Interviewer: The target is dynein light chain from Digenea, with this sequence: MKFCIRKTEMAELMQKDVITATTEALQQYDTEKDICAYLKKVFDKKYGPTWHCVVGHHYGSFITHDSGDFIYMDIGNVGLLLFRCG

The starting binder is a nanobody, numbered sequentially along its chain: QWQLVESGGGLVQAGGSLRLSCTASGFTFSDYGMGWYRQTAGNEREWVAFITRKRYRFQADSVKGRFTISRDNAKNTVYLQMNSLKPEDTAVYYCAASTLRPSGLDYESNPYWGQGTPVTVSS

Modelled complex:
């Protein structure tokens, strides 16, 4: 099982922060809702509001994001979308 | 001394089901994520499924919808329920204990491995 960044506009340091926060969330929580809540909280605090997060096995998405503030990543068969808008 | 012991393998016809078990001793089971891997002769081990210490589950695309990983921390046991088995699922199945880490996404750092249980799915 591996982390695979599929698409992003983030700088390398911010990408590392996503991987670190995702690893921490997976060690603490067992629902997609709580994993997302953790990631949103960490990013709102470190980078300012307003971040949004989706985690799941199968979903479509269509979003608008602030320049540079977007990542889509696979963790095994799970997709993680994290972006800032607002 | 730590130990992981797999059981529940055997011979089954295609379309059938098996439940694998892996019982741990000698370490704090609830601190680890648990995974199942499989290997055919002459090939590298293939990741099959993983469950975090908090029971969040992942599975490989090749077994999606057919295999389910679960854990019982009171029994120090991880399970793999295998349904709708196909001949290509024939392999030796291994359990492993692992800790997810942010450093390098290094899946080579699975610290504990079982000895394996063979599964044969006949056509």
């Amino acid at each position: 099982m591996k982390f695979c960044i599929r698409k992003t506009e983030m700088a390398e340091l911010m990408q590392k922060d996503v991987i670190t926060a995702t690893t921490e969330a997976l060690q603490q929580y067992d629902t997609e809702k709580d994993i997302c809540a953790y990631l949103k909280k960490v990013f709102d605090k470190k980078y300012g509001p307003t971040w949004h997060c989706v985690v799941g096995h199968h979903y479509g998405s269509f979003i608008t994001h602030d320049s540079g503030d977007f990542i889509y990543m696979d963790i095994g068969n799970v997709g993680l979308l994290l972006f800032r808008c607002g | 001394q730590w130990q992981l012991v797999e059981s529940g393998g055997g011979l089954v016809q295609a379309g059938g089901s098996l439940r694998l078990s892996c019982t741990a001793s000698g370490f704090t089971f609830s601190d680890y994520g648990m995974g199942w891997y499989r290997q055919t002769a002459g090939n590298e081990r293939e990741w099959v499924a993983f469950i975090t210490r908090k029971r969040y589950r992942f599975q490989a695309d090749s077994v999606k919808g057919r295999f389910t990983i679960s854990r019982d921390n009171a029994k120090n046991t991880v399970y793999l329920q295998m349904n709708s088995l196909k001949p290509e699922d024939t392999a030796v199945y291994y359990c492993a204990a692992s800790t997810l880490r942010p450093s390098g996404l290094d899946y080579e750092s699975n610290p504990y491995w079982g000895q394996g249980t063979p599964v044969t799915v006949s056509s």

Designer: All structures and effects on binding here are computed predictions, with no experimental test behind them.

Interviewer: The first candidate is Pro102Leu, in the binder's CDR3 loop. The proline just grazes the target's Ile19, Thr20 and Thr23. What happens?

Designer: It is predicted to bind worse, and no reliable binding pose emerges. Leucine may be too bulky for this spot beside the target's helix.

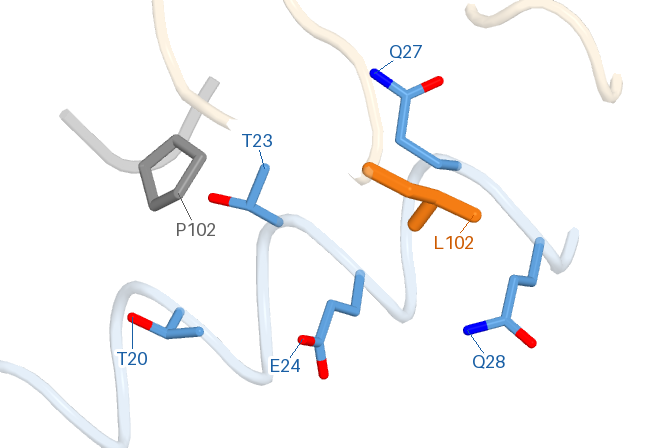
Pro102Leu is overlaid on the earlier pose, with the old side chain gray, the new one orange, and target residues including Thr20 and Thr23 blue. Each close-up shows one of several predicted models, with close polar atoms joined by dashes; the discussion ignores those that don't recur across predictions.

Interviewer: In CDR2, Tyr56 lies against the target's Leu26, Asp30, Glu32, Ile35 and Val78, and hydrogen-bonds to Glu32. How does Tyr56Thr fare?

Designer: It is a large predicted loss, leaving the binder's placement uncertain. Threonine is probably too short to span the surface the ring covers.

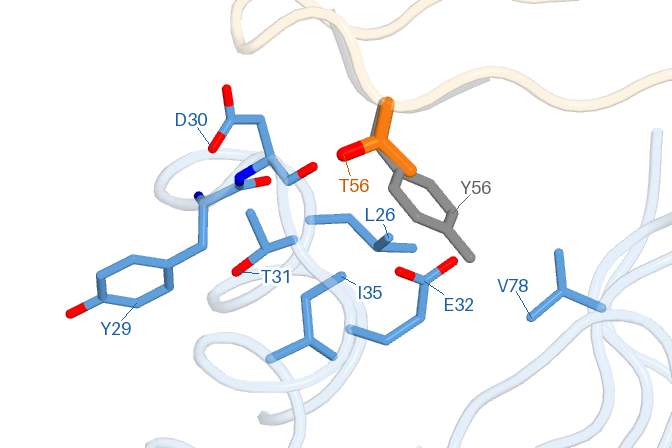
Tyr56Thr is overlaid on the earlier pose near target Leu26, Glu32 and Ile35.

Interviewer: What about Gln59Tyr? This CDR2 glutamine hydrogen-bonds through its backbone to the target's Asn77.

Designer: It ranks far lower, with no dependable pose. Tyrosine has the same backbone, so that bond alone doesn't explain the result.

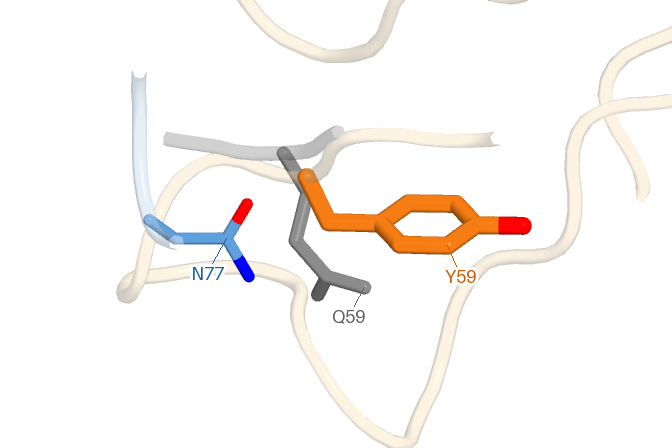
Gln59Tyr is shown beside target Asn77.

Interviewer: And Tyr56Leu, replacing the ring that lies against the target's Leu26, Ile35 and Val78?

Designer: That is predicted to be very harmful, and no convincing complex forms. Hydrophobicity alone seems insufficient here, and the site may need a broad, flat side chain.

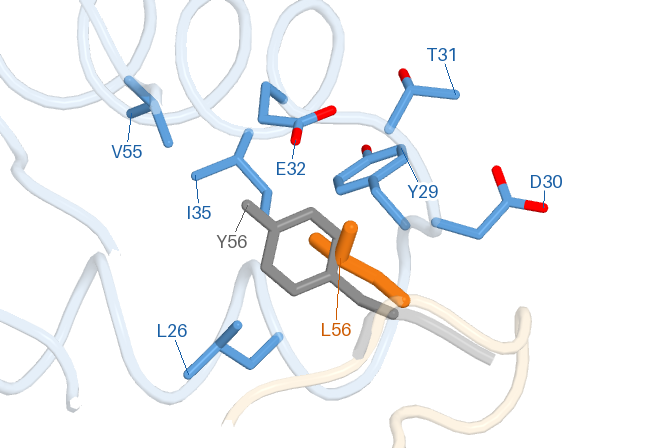
Tyr56Leu appears with target Leu26, Glu32 and Ile35.

Interviewer: Next is Thr52Asp/Leu100Ser. Thr52 in CDR2 brushes the target's Leu26, while Leu100 in CDR3 rests on it and hydrogen-bonds through its backbone to target Gln27.

Designer: The pair ranks far lower and has no trustworthy pose, so the starting design remains the running best. A charge and a small polar group may both be poor neighbors for Leu26, but their effects can't be separated.

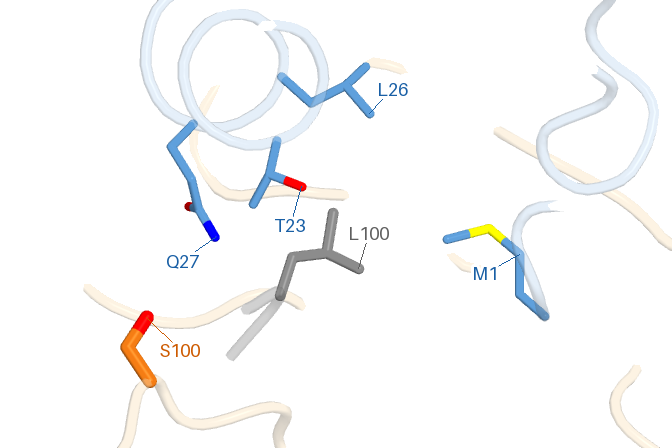
Leu100Ser is overlaid on the earlier pose near target Leu26 and Gln27.

Interviewer: Tyr107 in CDR3 makes only glancing contact with the target's Phe3. What does Tyr107Leu do?

Designer: The modelled interface improves, and this becomes the running best. Leu107 nestles against the target's Phe3 and Ile75 and forms a backbone-to-backbone hydrogen bond with its Met1. The binder's Leu100 also gains packing against target Thr23 and Gln27, and its Pro102 against target Ile19. Leucine probably fits this hydrophobic patch better than the longer tyrosine, letting the whole loop settle.

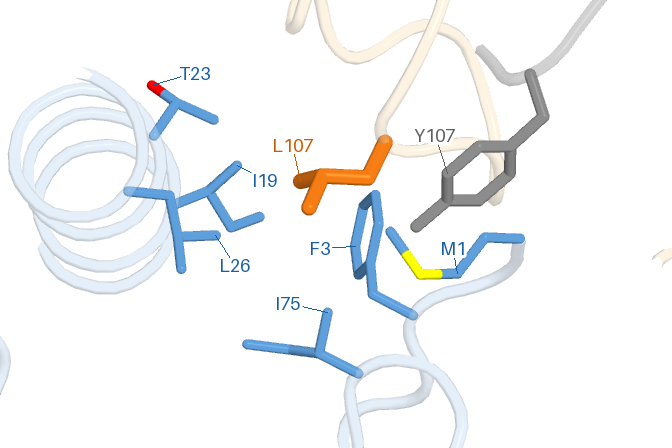
Tyr107Leu is shown near target Met1, Phe3 and Ile75, with the old binder overlaid on the new pose.

Interviewer: With Leu107 carried forward, the binder's Pro102 now rests on target Ile19 and Thr23. How about Pro102Gly?

Designer: It is predicted to be harmless, ranking about the same, and the running best keeps proline. Glycine only skims target Thr20 and Thr23, and the binder's Leu100 loses its contact with Thr23. Meanwhile, binder Asp106 picks up target Lys2, and Leu107 adds packing against target Met1. These changes may cancel out.

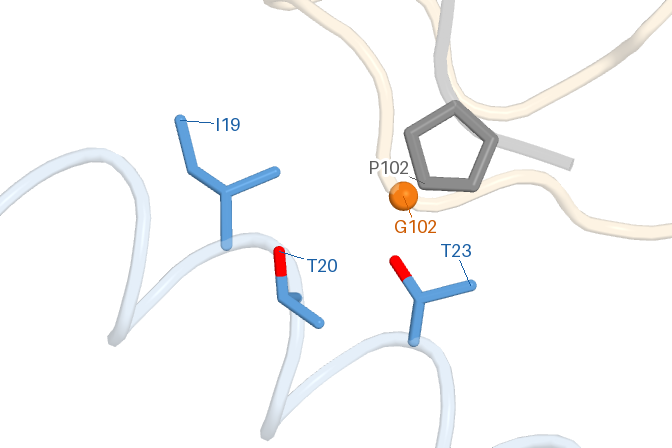
Pro102Gly is shown near target Ile19, Thr20 and Thr23, with the old binder overlaid.

Interviewer: Then comes Leu100Gly/Glu108Asp, both in CDR3. Leu100 touches the target's Thr23, Leu26 and Gln27, while Glu108 lies against its Met1 and hydrogen-bonds to that residue's backbone.

Designer: This is predicted to bind much worse, with no reliable pose. Glycine removes a packing side chain and may loosen the loop, though this candidate can't assign the loss to either mutation.

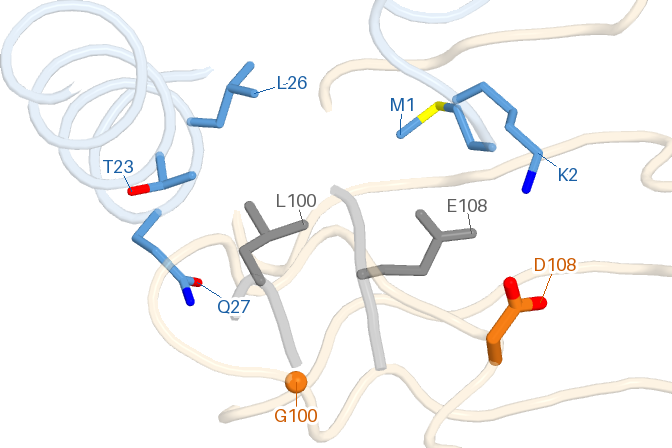
Leu100Gly/Glu108Asp is overlaid on the earlier pose near target Met1, Leu26 and Gln27.

Interviewer: What about Tyr56Phe/Glu108Asp? It takes the hydroxyl off the tyrosine that bonds to target Glu32, and shortens the acid beside target Met1.

Designer: It is a predicted gain, and both mutations join the running best. Phe56 loses the hydrogen bond but keeps the ring's packing and adds target Thr31. Asp108 holds Met1 as glutamate did. The binder's Gln59 gains packing and a backbone-to-backbone bond with target Asn77, and its Thr99 backbone bonds to target Gln27, although Leu100 slips off target Thr23.

Neither mutation can take sole credit. Still, the hydroxyl looks dispensable, and the tolerance for Asp108 here suggests that Leu100Gly drove the previous loss.

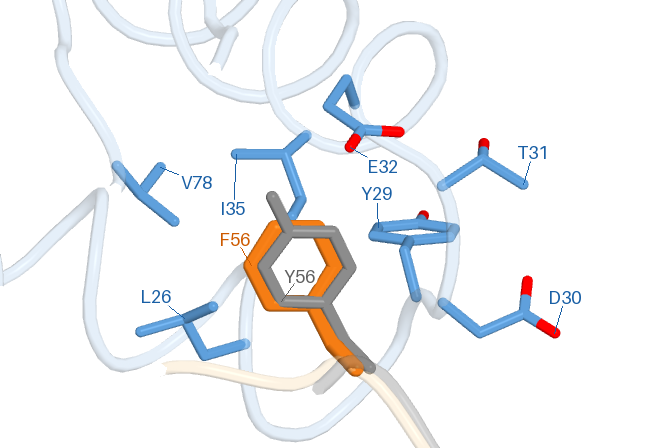
Tyr56Phe appears among target Leu26, Thr31, Glu32, Ile35 and Val78.

Interviewer: Now Phe58Tyr/Leu105Val. Phe58 in CDR2 contacts the target's Met1, Leu26, Ile75 and Val78. Leu105 in CDR3 lies against target Phe3 and Ile5, pairing backbones with Phe3.

Designer: It ranks far lower, and its placement is uncertain. A hydroxyl may be costly among those nonpolar residues, or valine may fall short of leucine's partners. Both could contribute.

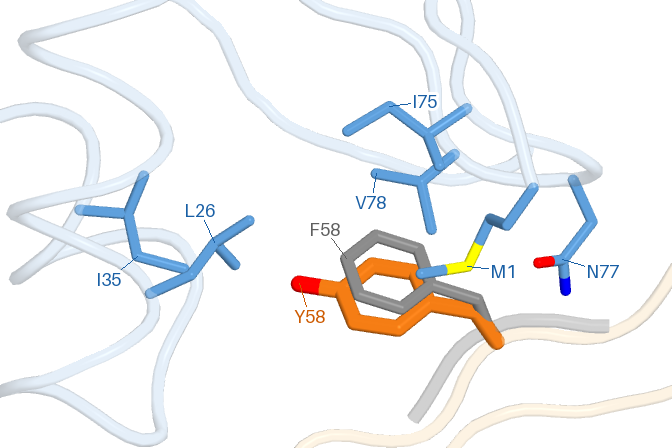
Phe58Tyr is overlaid on the earlier pose near target Met1, Leu26, Ile75 and Val78.

Interviewer: How does Pro102Leu fare in the present running best, where the proline sits against target Ile19 and Thr23?

Designer: The modelled interface deteriorates sharply. Leucine keeps both contacts and even reaches target Phe3, but the binder's Gln59 and Thr99 lose their recent gains with target Asn77 and Gln27. The extra bulk may nudge the binder out of position, which would fit glycine being tolerated.

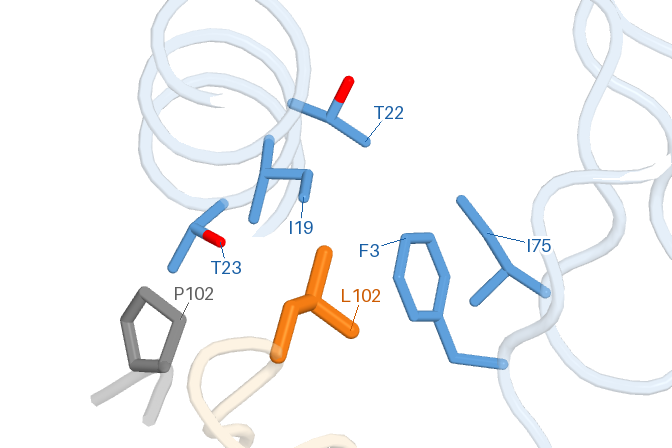
Pro102Leu is shown with target Phe3, Ile19 and Thr23.

Interviewer: And Leu105Ile by itself, at the residue that touches target Phe3 and Ile5?

Designer: It is predicted to bind worse. The backbone bond to Phe3 survives, but the packing against both residues disappears. Isoleucine branches closer to the backbone, which probably suits this surface less well despite its equal size.

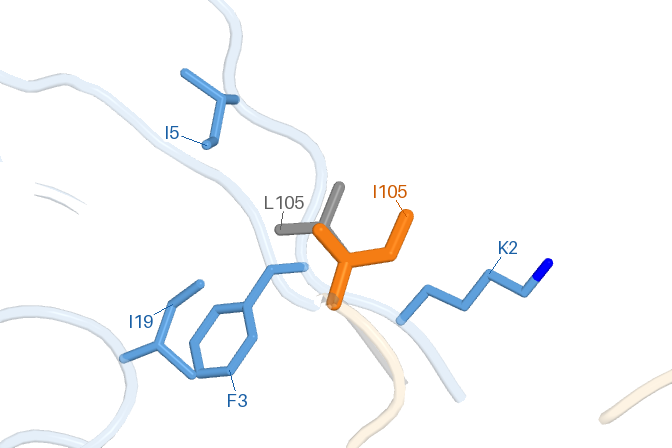
Leu105Ile appears beside target Phe3, Ile5 and Ile19.

Interviewer: The binder's Phe56 covers target Leu26, Asp30, Thr31, Glu32, Ile35 and Val78. What comes of Phe56Thr?

Designer: A large predicted loss, without a credible pose. As when it replaced tyrosine, threonine probably leaves too much of that surface uncovered.

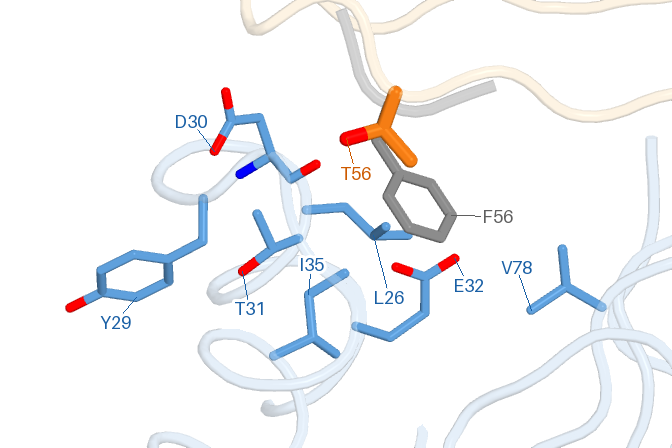
Phe56Thr is overlaid on the earlier pose near target Leu26, Ile35 and Val78.

Interviewer: The target's Asp30 and Glu32, next to that ring, are acidic. What about Phe56Lys?

Designer: It ranks far lower. The binder adopts a different pose, in which the lysine has no consistent contact with the target. Nearby opposite charges apparently can't make up for the ring's packing.

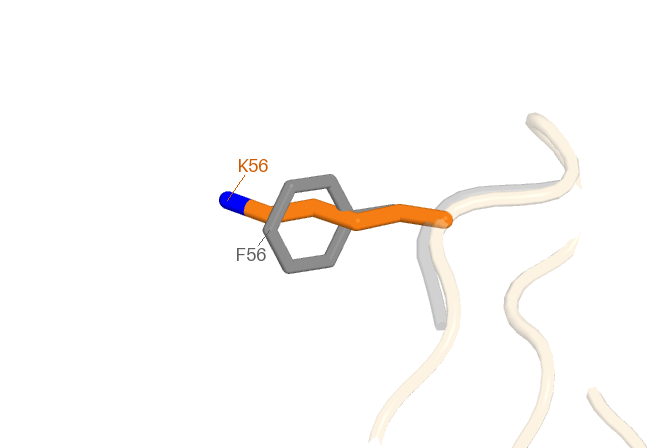
Phe56Lys is shown with the old binder overlaid on the new pose and no target residue close enough to draw.

Interviewer: Phe56Arg/Asp108Val changes that same ring, along with the aspartate bonded to the backbone of target Met1. How does it do?

Designer: It is predicted to be very harmful, and no dependable complex emerges. Arginine may suit the nonpolar part of the patch poorly, and valine's side chain can't form hydrogen bonds. Their shares of the loss are unknown.

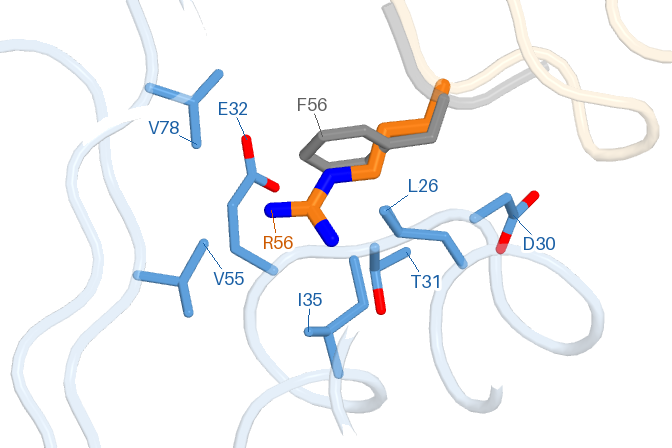
Phe56Arg is overlaid on the earlier pose near target Leu26, Asp30 and Glu32.

Interviewer: What does Thr52His do, where the binder lightly touches target Leu26?

Designer: It is predicted to bind much worse, with an unresolved pose. So light a contact doesn't explain that, though there may be too little room for a ring.

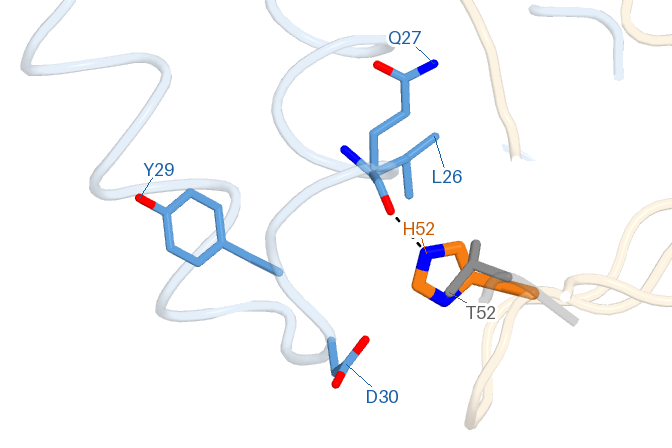
Thr52His appears with target Leu26, Gln27, Tyr29 and Asp30.

Interviewer: Next is Leu105Ile/Leu107Asn. Leu105 contacts target Phe3 and Ile5, and Leu107 contacts target Met1, Phe3, Thr23 and Ile75. Their backbones pair with Phe3 and Met1, respectively.

Designer: The modelled interface deteriorates greatly. Asn107 has no stable target contact, and Ile105 shifts its packing and backbone bond to Met1. The binder's Gln59 loses its added contacts with target Asn77, and the bond to target Gln27 passes from binder Thr99 to Leu100. The loop may slip without a hydrophobic anchor at 107, though Leu105Ile is already unfavorable alone.

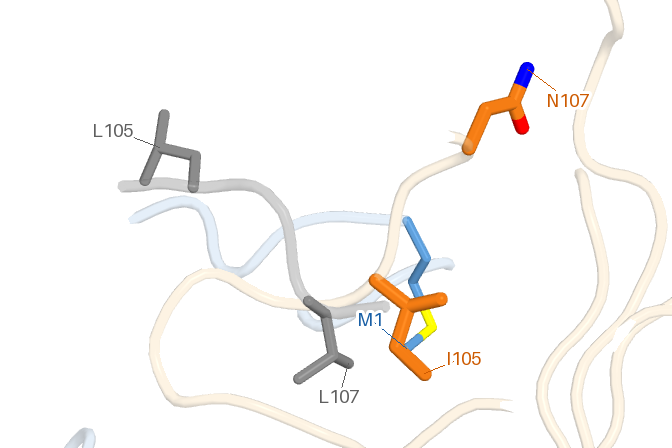
Leu105Ile/Leu107Asn is shown beside target Met1, with the old binder overlaid.

Interviewer: And Leu107Tyr, restoring the starting residue where leucine meets target Met1, Phe3, Thr23 and Ile75?

Designer: That is a large predicted loss. Tyrosine keeps only Phe3, and the backbone bond to Met1 goes. The binder also loses Gln59's backbone pairing with target Asn77, Thr99's bond to target Gln27 and Pro102's contact with target Ile19. This supports the idea that leucine helps seat the whole loop.

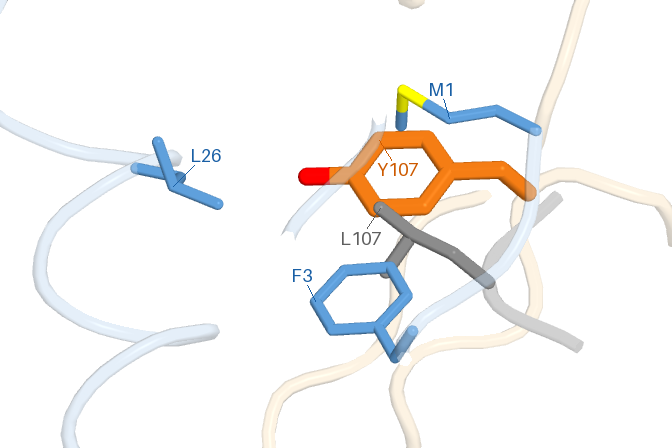
Leu107Tyr is shown near target Met1, Phe3 and Leu26, with the old binder overlaid.

Interviewer: What about Phe58Leu, replacing the ring that contacts target Met1, Leu26, Ile75 and Val78?

Designer: It is predicted to be helpful and becomes the running best. Leu58 keeps only Ile75 and Val78. Elsewhere, binder Leu105 gains target Ile19, while Leu107 loses target Thr23. The contacts don't clearly explain the gain, but a smaller nonpolar side chain may ease crowding.

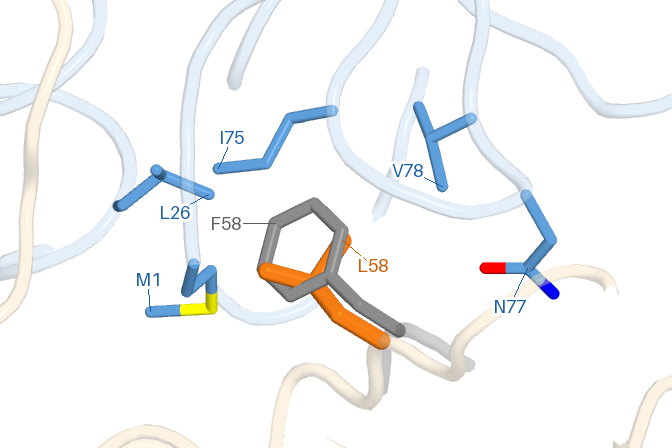
Phe58Leu appears among target Met1, Leu26, Ile75 and Val78.

Interviewer: Which design ranks highest overall?

Designer: That one, carrying Tyr56Phe/Phe58Leu/Tyr107Leu/Glu108Asp. It is predicted to bind far better than the start, with a confidently modelled interface. Its sequence is: QWQLVESGGGLVQAGGSLRLSCTASGFTFSDYGMGWYRQTAGNEREWVAFITRKRFRLQADSVKGRFTISRDNAKNTVYLQMNSLKPEDTAVYYCAASTLRPSGLDLDSNPYWGQGTPVTVSS

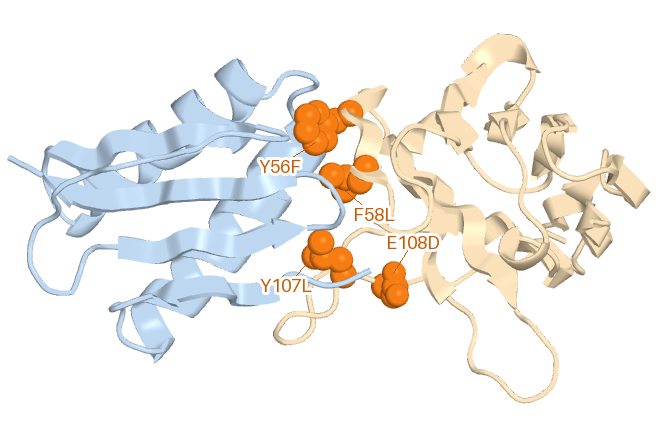
The final complex has the target in pale blue, the binder in pale orange, and side chains that differ from the start as orange spheres.

Interviewer: So what does this target want from a binder?

Designer: The predictions favor hydrophobic side chains of particular shapes. In CDR2, that means an aromatic ring at 56, over the target's Leu26, Ile35 and Val78, and leucine at 58, against its Ile75 and Val78. In CDR3, they favor leucines at 105 and 107, which pack around target Phe3 while their backbones pair with Phe3 and Met1.

In support, the best model has Leu100 on target Leu26, an acid at 108 bonded to target Met1, and hydrogen bonds from Gln59 to target Asn77 and from Arg53 and Thr99 to target Gln27. The evidence at 100 and 108 comes only from paired mutations. Position 102 appears to need something compact, either proline or glycine.

The predictions argue against threonine, leucine or a positive charge at binder position 56, histidine at 52, tyrosine at 59 or 107, leucine at 102 and isoleucine at 105. A side chain that fits and preserves the surrounding backbone bonds seems to matter more than one that simply touches more of the target.